Nanobody design against a CBM2 domain-containing protein

The target is a CBM2 domain-containing protein from Streptosporangiaceae.

Target sequence: MRLTRFRPGRFEAEVTIENTGAAPLNQWYVQWMMPMGITMTRAWHGMKMQSGPVGMIHAPESSPRLAPGKKASARFTATLKKGEDRPRFTDVTCG

Starting nanobody, numbered sequentially: DVQLVESGGGLVQPGGSLRLSCAYSGSSLRILAMDWYRQAPGKERELVAGIVPKSPNKADSTNYADSVKGRFTISRDSAKNTVYLQMNSLKPEDTAVYYCNAIAFVNGKPGKYWGQGTQVTVSS

Predicted starting complex, target first:
């Protein structure tokens, strides 16, 4: 994951997943922890989902599979409390 | 179908304790994260505590709202498919309906699910 744009009260980030296994992923996802008070607002090339400080991008219905050795990339925007610094994304997991 | 059922709410005096339970069930269910939210009358729903299950060799990741840190503890019992919220040193400000929420895969598709809520009232 990487932060691509940061403005007071909002940011944009990019999420990339690679299937390093031998079997396809049938509903790929990336999940992470982020500071409290962040709200995901829009996503492209992936679907957003959030539960408190837990954020997720998962495969769109149009392209749910990720073949072995292939990568997928998605972007999202979010809001945060004005005055907060650039967020850190921790406990990143994927499948 | 996914079900989240909260229990353990009730009336308690300030300084008292309660333990809330959230029992979850569903076929082909894989929990990614679970949270407790609360909503007081006339206020927006707010996150109270969250838990992210980790691999068997790692402790679960937990998080808390500042207003409850040191007083509330979230935990889980995977054998019973249940998440708990231990609430100690309760204050009148903790009065709310408490909701269990989950992000989970169901039949390979991710979704977000809510329970019906349980009332907690802290009053002398």
């Amino acid at each position: 994951m990487r932060l691509t744009r940061f403005r007071p009260g909002r940011f944009e980030a990019e999420v990339t997943i690679e299937n390093t296994g031998a079997a396809p992923l049938n509903q790929w996802y990336v999940q992470w922890m982020m500071p409290m008070g962040i709200t995901m607002t829009r996503a492209w090339h992936g679907m957003k989902m959030q539960s408190g400080p837990v954020g997720m991008i998962h495969a769109p219905e149009s392209s749910p599979r990720l073949a072995p050795g292939k990568k997928a990339s998605a972007r999202f925007t979010a809001t945060l409390k004005k005055g907060e610094d650039r967020p850190r994304f921790t406990d990143v997991t994927c499948g | 179908d996914v079900q989240l059922v909260e229990s353990g709410g009730g009336l308690v005096q300030p300084g008292g304790s309660l333990r809330l339970s959230c029992a979850y069930s569903g076929s082909s269910l894989r929990i990614l994260a679970m949270d407790w939210y609360r909503q007081a009358p006339g206020k927006e729903r707010e996150l109270v505590a969250g838990i992210v299950p980790k691999s068997p060799n790692k402790a679960d990741s937990t998080n808390y709202a500042d207003s409850v840190k040191g007083r509330f503890t979230i935990s889980r019992d995977s054998a019973k498919n249940t998440v708990y919220l231990q609430m100690n040193s309760l204050k009148p400000e903790d009065t709310a309906v408490y909701y269990c929420n989950a992000i989970a895969f169901v039949n390979g598709k991710p979704g977000k699910y809510w329970g019906q809520g349980t009332q907690v009232t802290v009053s002398s």

Every structure and outcome here comes from computation, with nothing measured in the laboratory.

1. In the nanobody's CDR3, P110 rests against target M49, M56 and H58, and K112 hydrogen-bonds to the target's Q50 backbone. How does P110I+K112E compare with the starting design? Prediction: It ranks worse. No reliable binding arrangement emerges, so contacts cannot explain why.

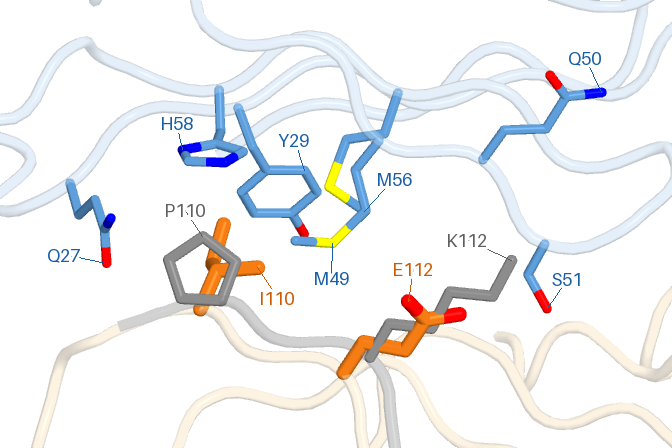
P110I+K112E near target M49, Q50, M56 and H58, with old side chains gray, new ones orange and target residues blue. Only one of the repeated predictions is pictured each time, with dashes for its possible hydrogen bonds; the text goes by what most predictions agree on, which may be fewer bonds.

2. CDR3's I103 lies against target M49, Q50 and S51, and F105 against target Y29. What does I103Y+F105L do? Prediction: The design is a poorer predicted binder, with an uncertain placement. Tyrosine may be too bulky, or the phenylalanine ring may be missed.

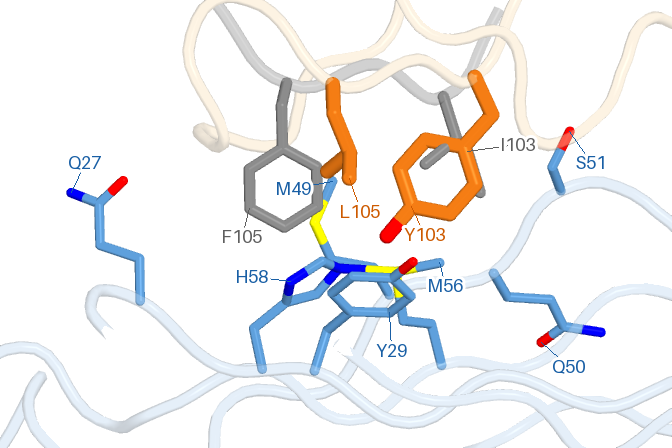
I103Y+F105L near target Y29, M49, Q50 and S51.

3. What happens with P110D alone, replacing the proline that meets target M49, M56 and H58? Prediction: Predicted affinity decreases. The model cannot place the nanobody reliably, but a charge beside two methionines is plausibly unfavorable.

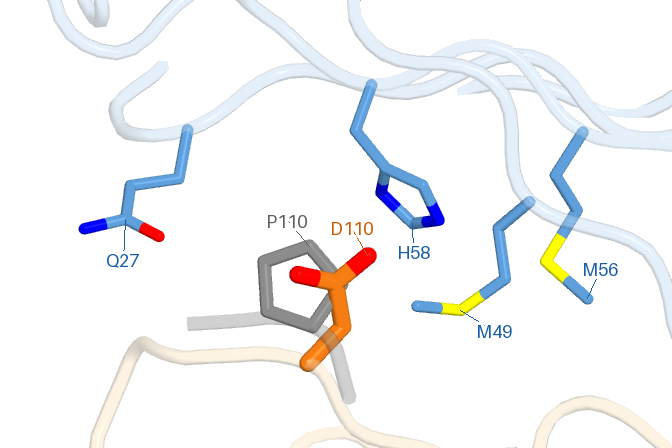
P110D near target M49, M56 and H58.

4. D35 in CDR1 hydrogen-bonds to target S51, and V52 in CDR2 contacts target M33. How does D35S+V52A fare? Prediction: It ranks better and becomes the running best. S35 bonds to both target S51 and the G52 backbone, while A52 only grazes the surface. Framework residues S61 and N63 gain hydrogen bonds to target D91 and the M34 backbone, respectively. Smaller side chains may let the nanobody settle closer, though neither replacement is isolated.

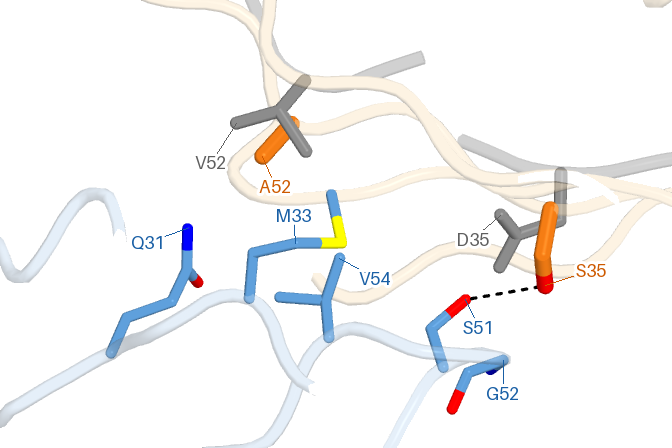
D35S+V52A near target M33, S51 and G52.

5. G50 in CDR2 just brushes target P53, and P110 now contacts target M49 and H58. What follows from G50E+P110A? Prediction: The design is predicted to bind far worse than the running best and has no dependable placement. Glutamate may not fit where glycine sits, and alanine offers little contact surface.

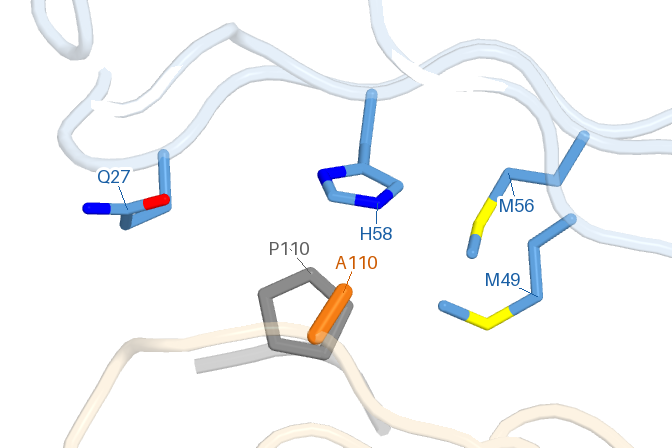
P110A near target M49, M56 and H58.

6. CDR3's N101 hydrogen-bonds to target S51 through both side chain and backbone. What about G50M+N101Y, which also replaces the glycine beside target P53? Prediction: Predicted affinity decreases sharply. The arrangement is too uncertain to read, but either larger residue could crowd the target's S51 to P53 turn.

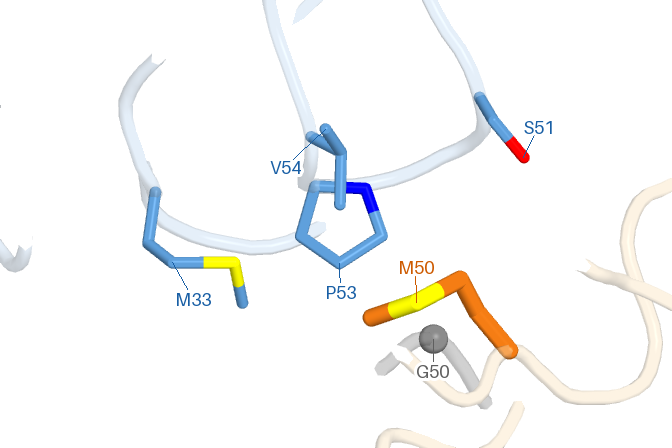
G50M near target M33, S51, P53 and V54.

7. Nanobody S35 bonds to target S51 and G52, while P110 meets target M49 and H58. Where does S35D+P110I rank? Prediction: It ranks worse. D35 keeps both bonds and I110 additionally reaches target Q27, Y29 and M56, but nanobody Y37, L47 and N101 each lose a contact along target S51 to P53. Aspartate may unsettle that turn, outweighing the added contacts.

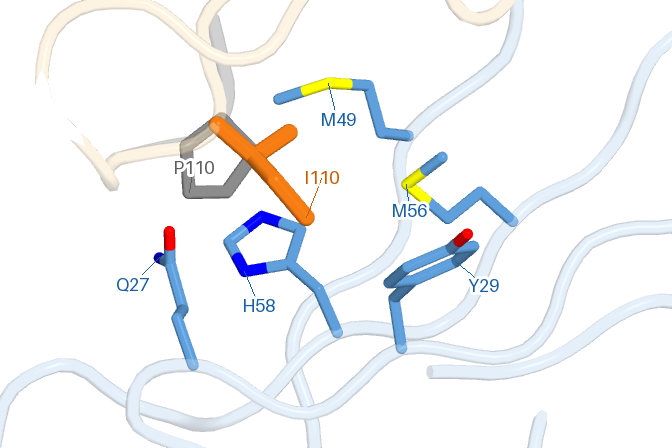
P110I near target Q27, Y29, M49, M56 and H58.

8. With S35 retained, how does P110F alter the prediction, replacing the proline against target M49 and H58? Prediction: This is a better predicted binder and the new running best. F110 spans target Q27, Y29, M49, M56 and H58, while nanobody F105 shifts from Y29 to Q27. A broad, flat ring probably suits this patch of methionines and aromatic residues.

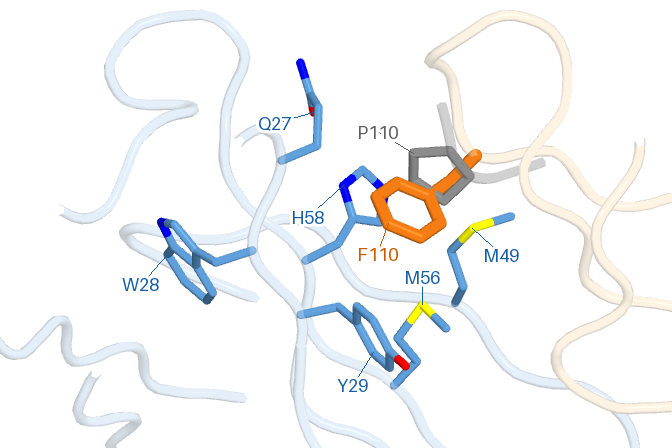
P110F near target Q27, Y29, M49, M56 and H58.

9. CDR1's L32 touches target M56 and bonds through its backbone to target Q31, whereas CDR2's S55 makes no lasting contact. What is the effect of L32N+S55P? Prediction: Predicted affinity increases, and both replacements join the running best. N32 keeps those contacts and adds a side-chain hydrogen bond to Q31, though a few contacts elsewhere disappear. The new bond may help, as may stiffening of the loop by P55, which stays off the target.

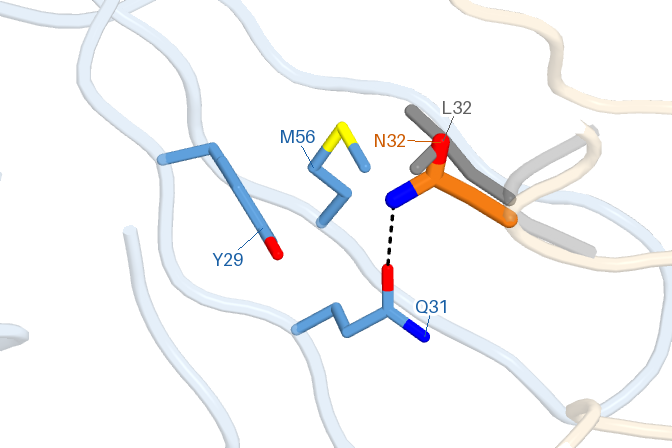
L32N near target Y29, Q31 and M56.

10. Nanobody I103 now covers target M49, Q50, S51 and M56, and K112 bonds to the Q50 backbone. How does I103P+K112R compare? Prediction: It ranks far worse. P103 loses Q50, R112 makes only glancing contact with it, and nanobody F110 loses target Y29. Proline may distort CDR3, and the missing hydrogen bond could add to the cost.

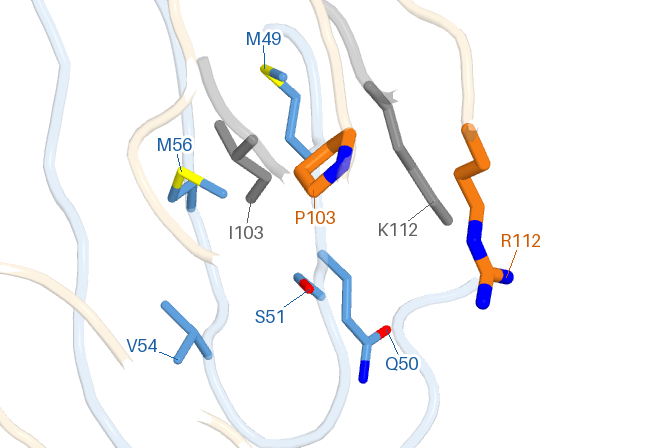
I103P+K112R near target M49, Q50, S51 and M56.

11. Nanobody N32 bonds twice to target Q31, and F110 lies against target Y29, M49, M56 and H58. What does N32L+F110M do? Prediction: The design is predicted to bind worse. L32 gains contact with Y29 but lacks the side-chain bond to Q31. M110 reaches the same four residues as the ring, so the lost bond or methionine's flexibility may be responsible.

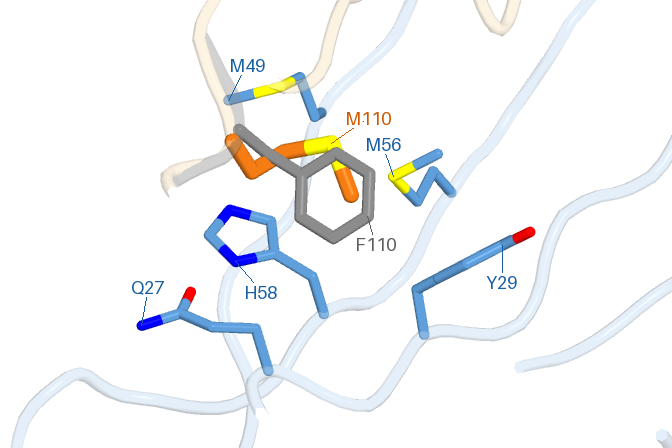
F110M near target Y29, M49, M56 and H58.

12. Nanobody I103 and F110 share target M49 and M56. What happens with I103T+F110L? Prediction: The result is a much poorer predicted binder. T103 loses target Q50 and M56, L110 loses target Y29, and nanobody S35 no longer bonds to target G52. The smaller pair probably covers the hydrophobic patch less fully.

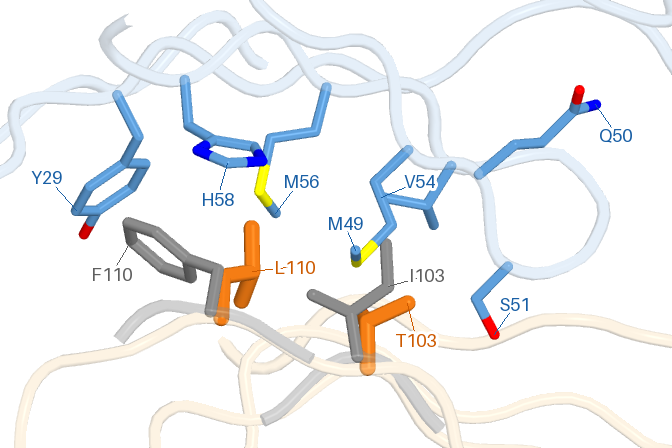
I103T+F110L near target Y29, M49, Q50 and M56.

13. Nanobody A52 lightly touches target Q31, M33, V54 and D91, while I103 covers target M49 to S51 and M56. How does A52R+I103Q fare? Prediction: It ranks far worse, even though R52 forms a salt bridge with D91 and hydrogen bonds to target Q31 and T93. Q103 loses Q50 and S51, and nanobody N32 and S35 each lose a hydrogen bond. Arginine may wedge the surfaces apart, or glutamine may substitute poorly for isoleucine.

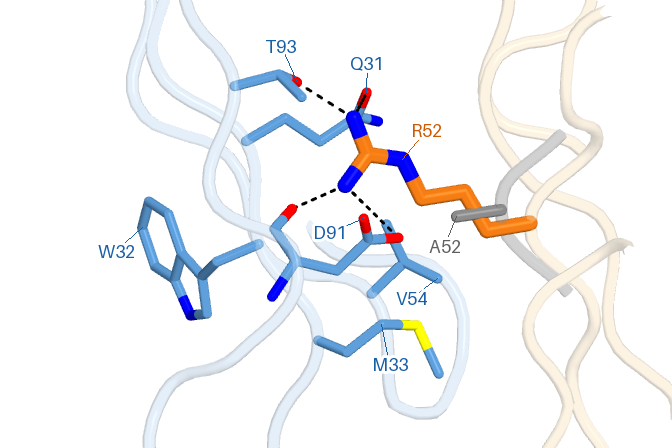
A52R near target Q31, M33, D91 and T93.

14. CDR3's V106 has no persistent target contact, and K112 bonds to the target's Q50 backbone. What follows from V106S+K112E? Prediction: The design is predicted to bind better and becomes the running best. E112 keeps the bond and adds contact with target M49, while nanobody S35 and N101 gain contacts with target S51. S106 stays clear of the target. Glutamate may suit the nearby positive K48 of the target, although no salt bridge appears and its contribution is not isolated.

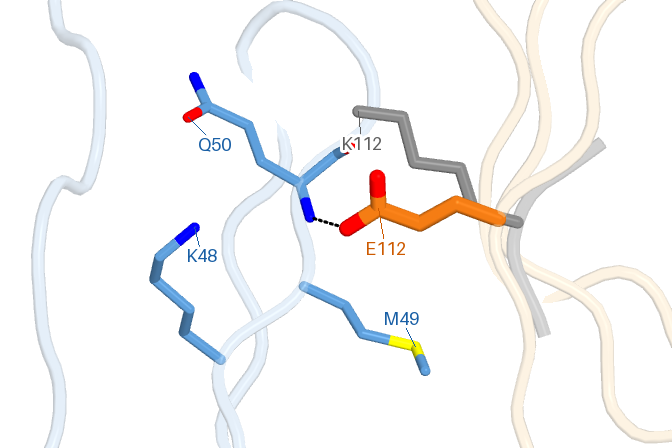
K112E near target K48, M49 and Q50.

15. CDR1's A33 sits against target V54. What does A33S do? Prediction: Predicted affinity decreases greatly. S33 still touches V54, and the only contact lost is between nanobody S61 and target D91. This hardly explains so large a drop, but burying a hydroxyl against valine may be costly.

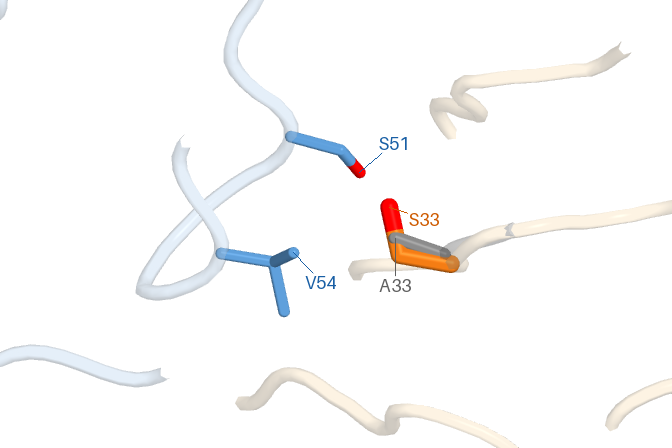
A33S near target S51 and V54.

16. CDR2's N57 makes no regular contact with the target. How does N57S compare? Prediction: It ranks about the same, so the running best keeps N57. Serine also stays away from the target, which probably explains the indifference.

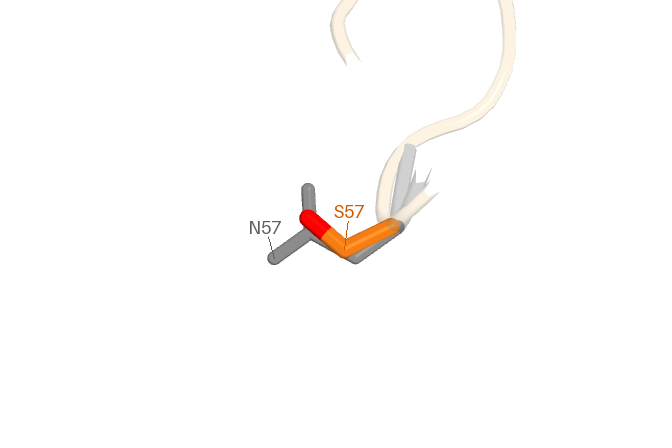
N57S, with no target residue close enough to be drawn.

17. Nanobody N32 bonds to target Q31 and touches target M56, and CDR2's K54 forms a salt bridge with target D91. What is the effect of N32S+K54Y? Prediction: This is a poorer predicted binder. S32 keeps only the backbone bond to Q31, and Y54 leans against target D91 and T93 without pairing charges. Either loss could account for the decline.

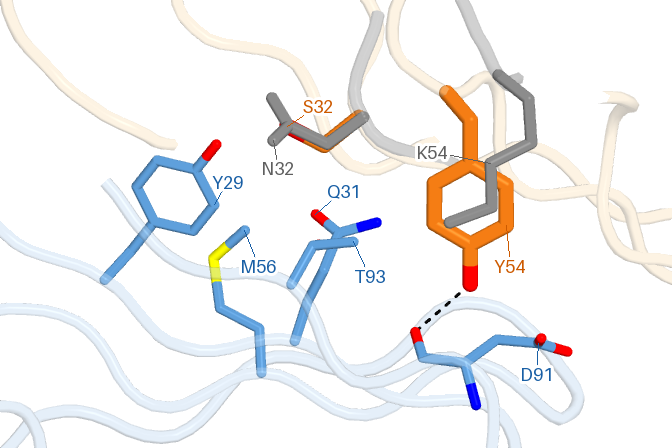
N32S+K54Y near target Q31, M56, D91 and T93.

The overall best is design 14, carrying L32N+D35S+V52A+S55P+V106S+P110F+K112E. It ranks far better than the start, and its interface is predicted with confidence.

Final sequence: DVQLVESGGGLVQPGGSLRLSCAYSGSSLRINAMSWYRQAPGKERELVAGIAPKPPNKADSTNYADSVKGRFTISRDSAKNTVYLQMNSLKPEDTAVYYCNAIAFSNGKFGEYWGQGTQVTVSS

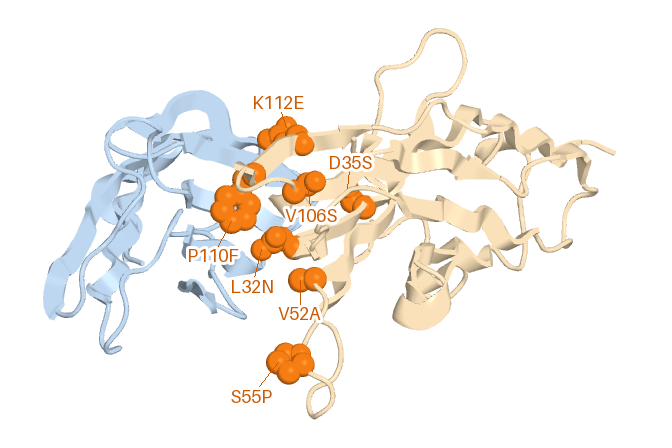
The final complex, with the target pale blue, the nanobody pale orange and side chains that differ from the start as orange spheres.

The predictions favor hydrophobic cover over target Y29, M49, M56 and H58, supplied by an aromatic ring at nanobody position 110 and isoleucine at 103. Along target S51 to V54, they favor compact nanobody residues: S35 and N101 for hydrogen bonds, nonpolar A33 against V54, and glycine at 50, with framework Y37, L47 and N63 alongside. Around these, the preferred design has N32 bonding to target Q31, E112 bonding to the target's Q50 backbone, K54 and S61 engaging target D91, and a small residue at 52.

The clearest things to avoid are aspartate at nanobody position 110 and serine at 33. Bulk at 50, 52 or 101 and replacements of I103 also appear unfavorable, though each is tested only alongside another change. Extra contacts at one position do not ensure a better prediction when hydrogen bonds and packing are lost elsewhere.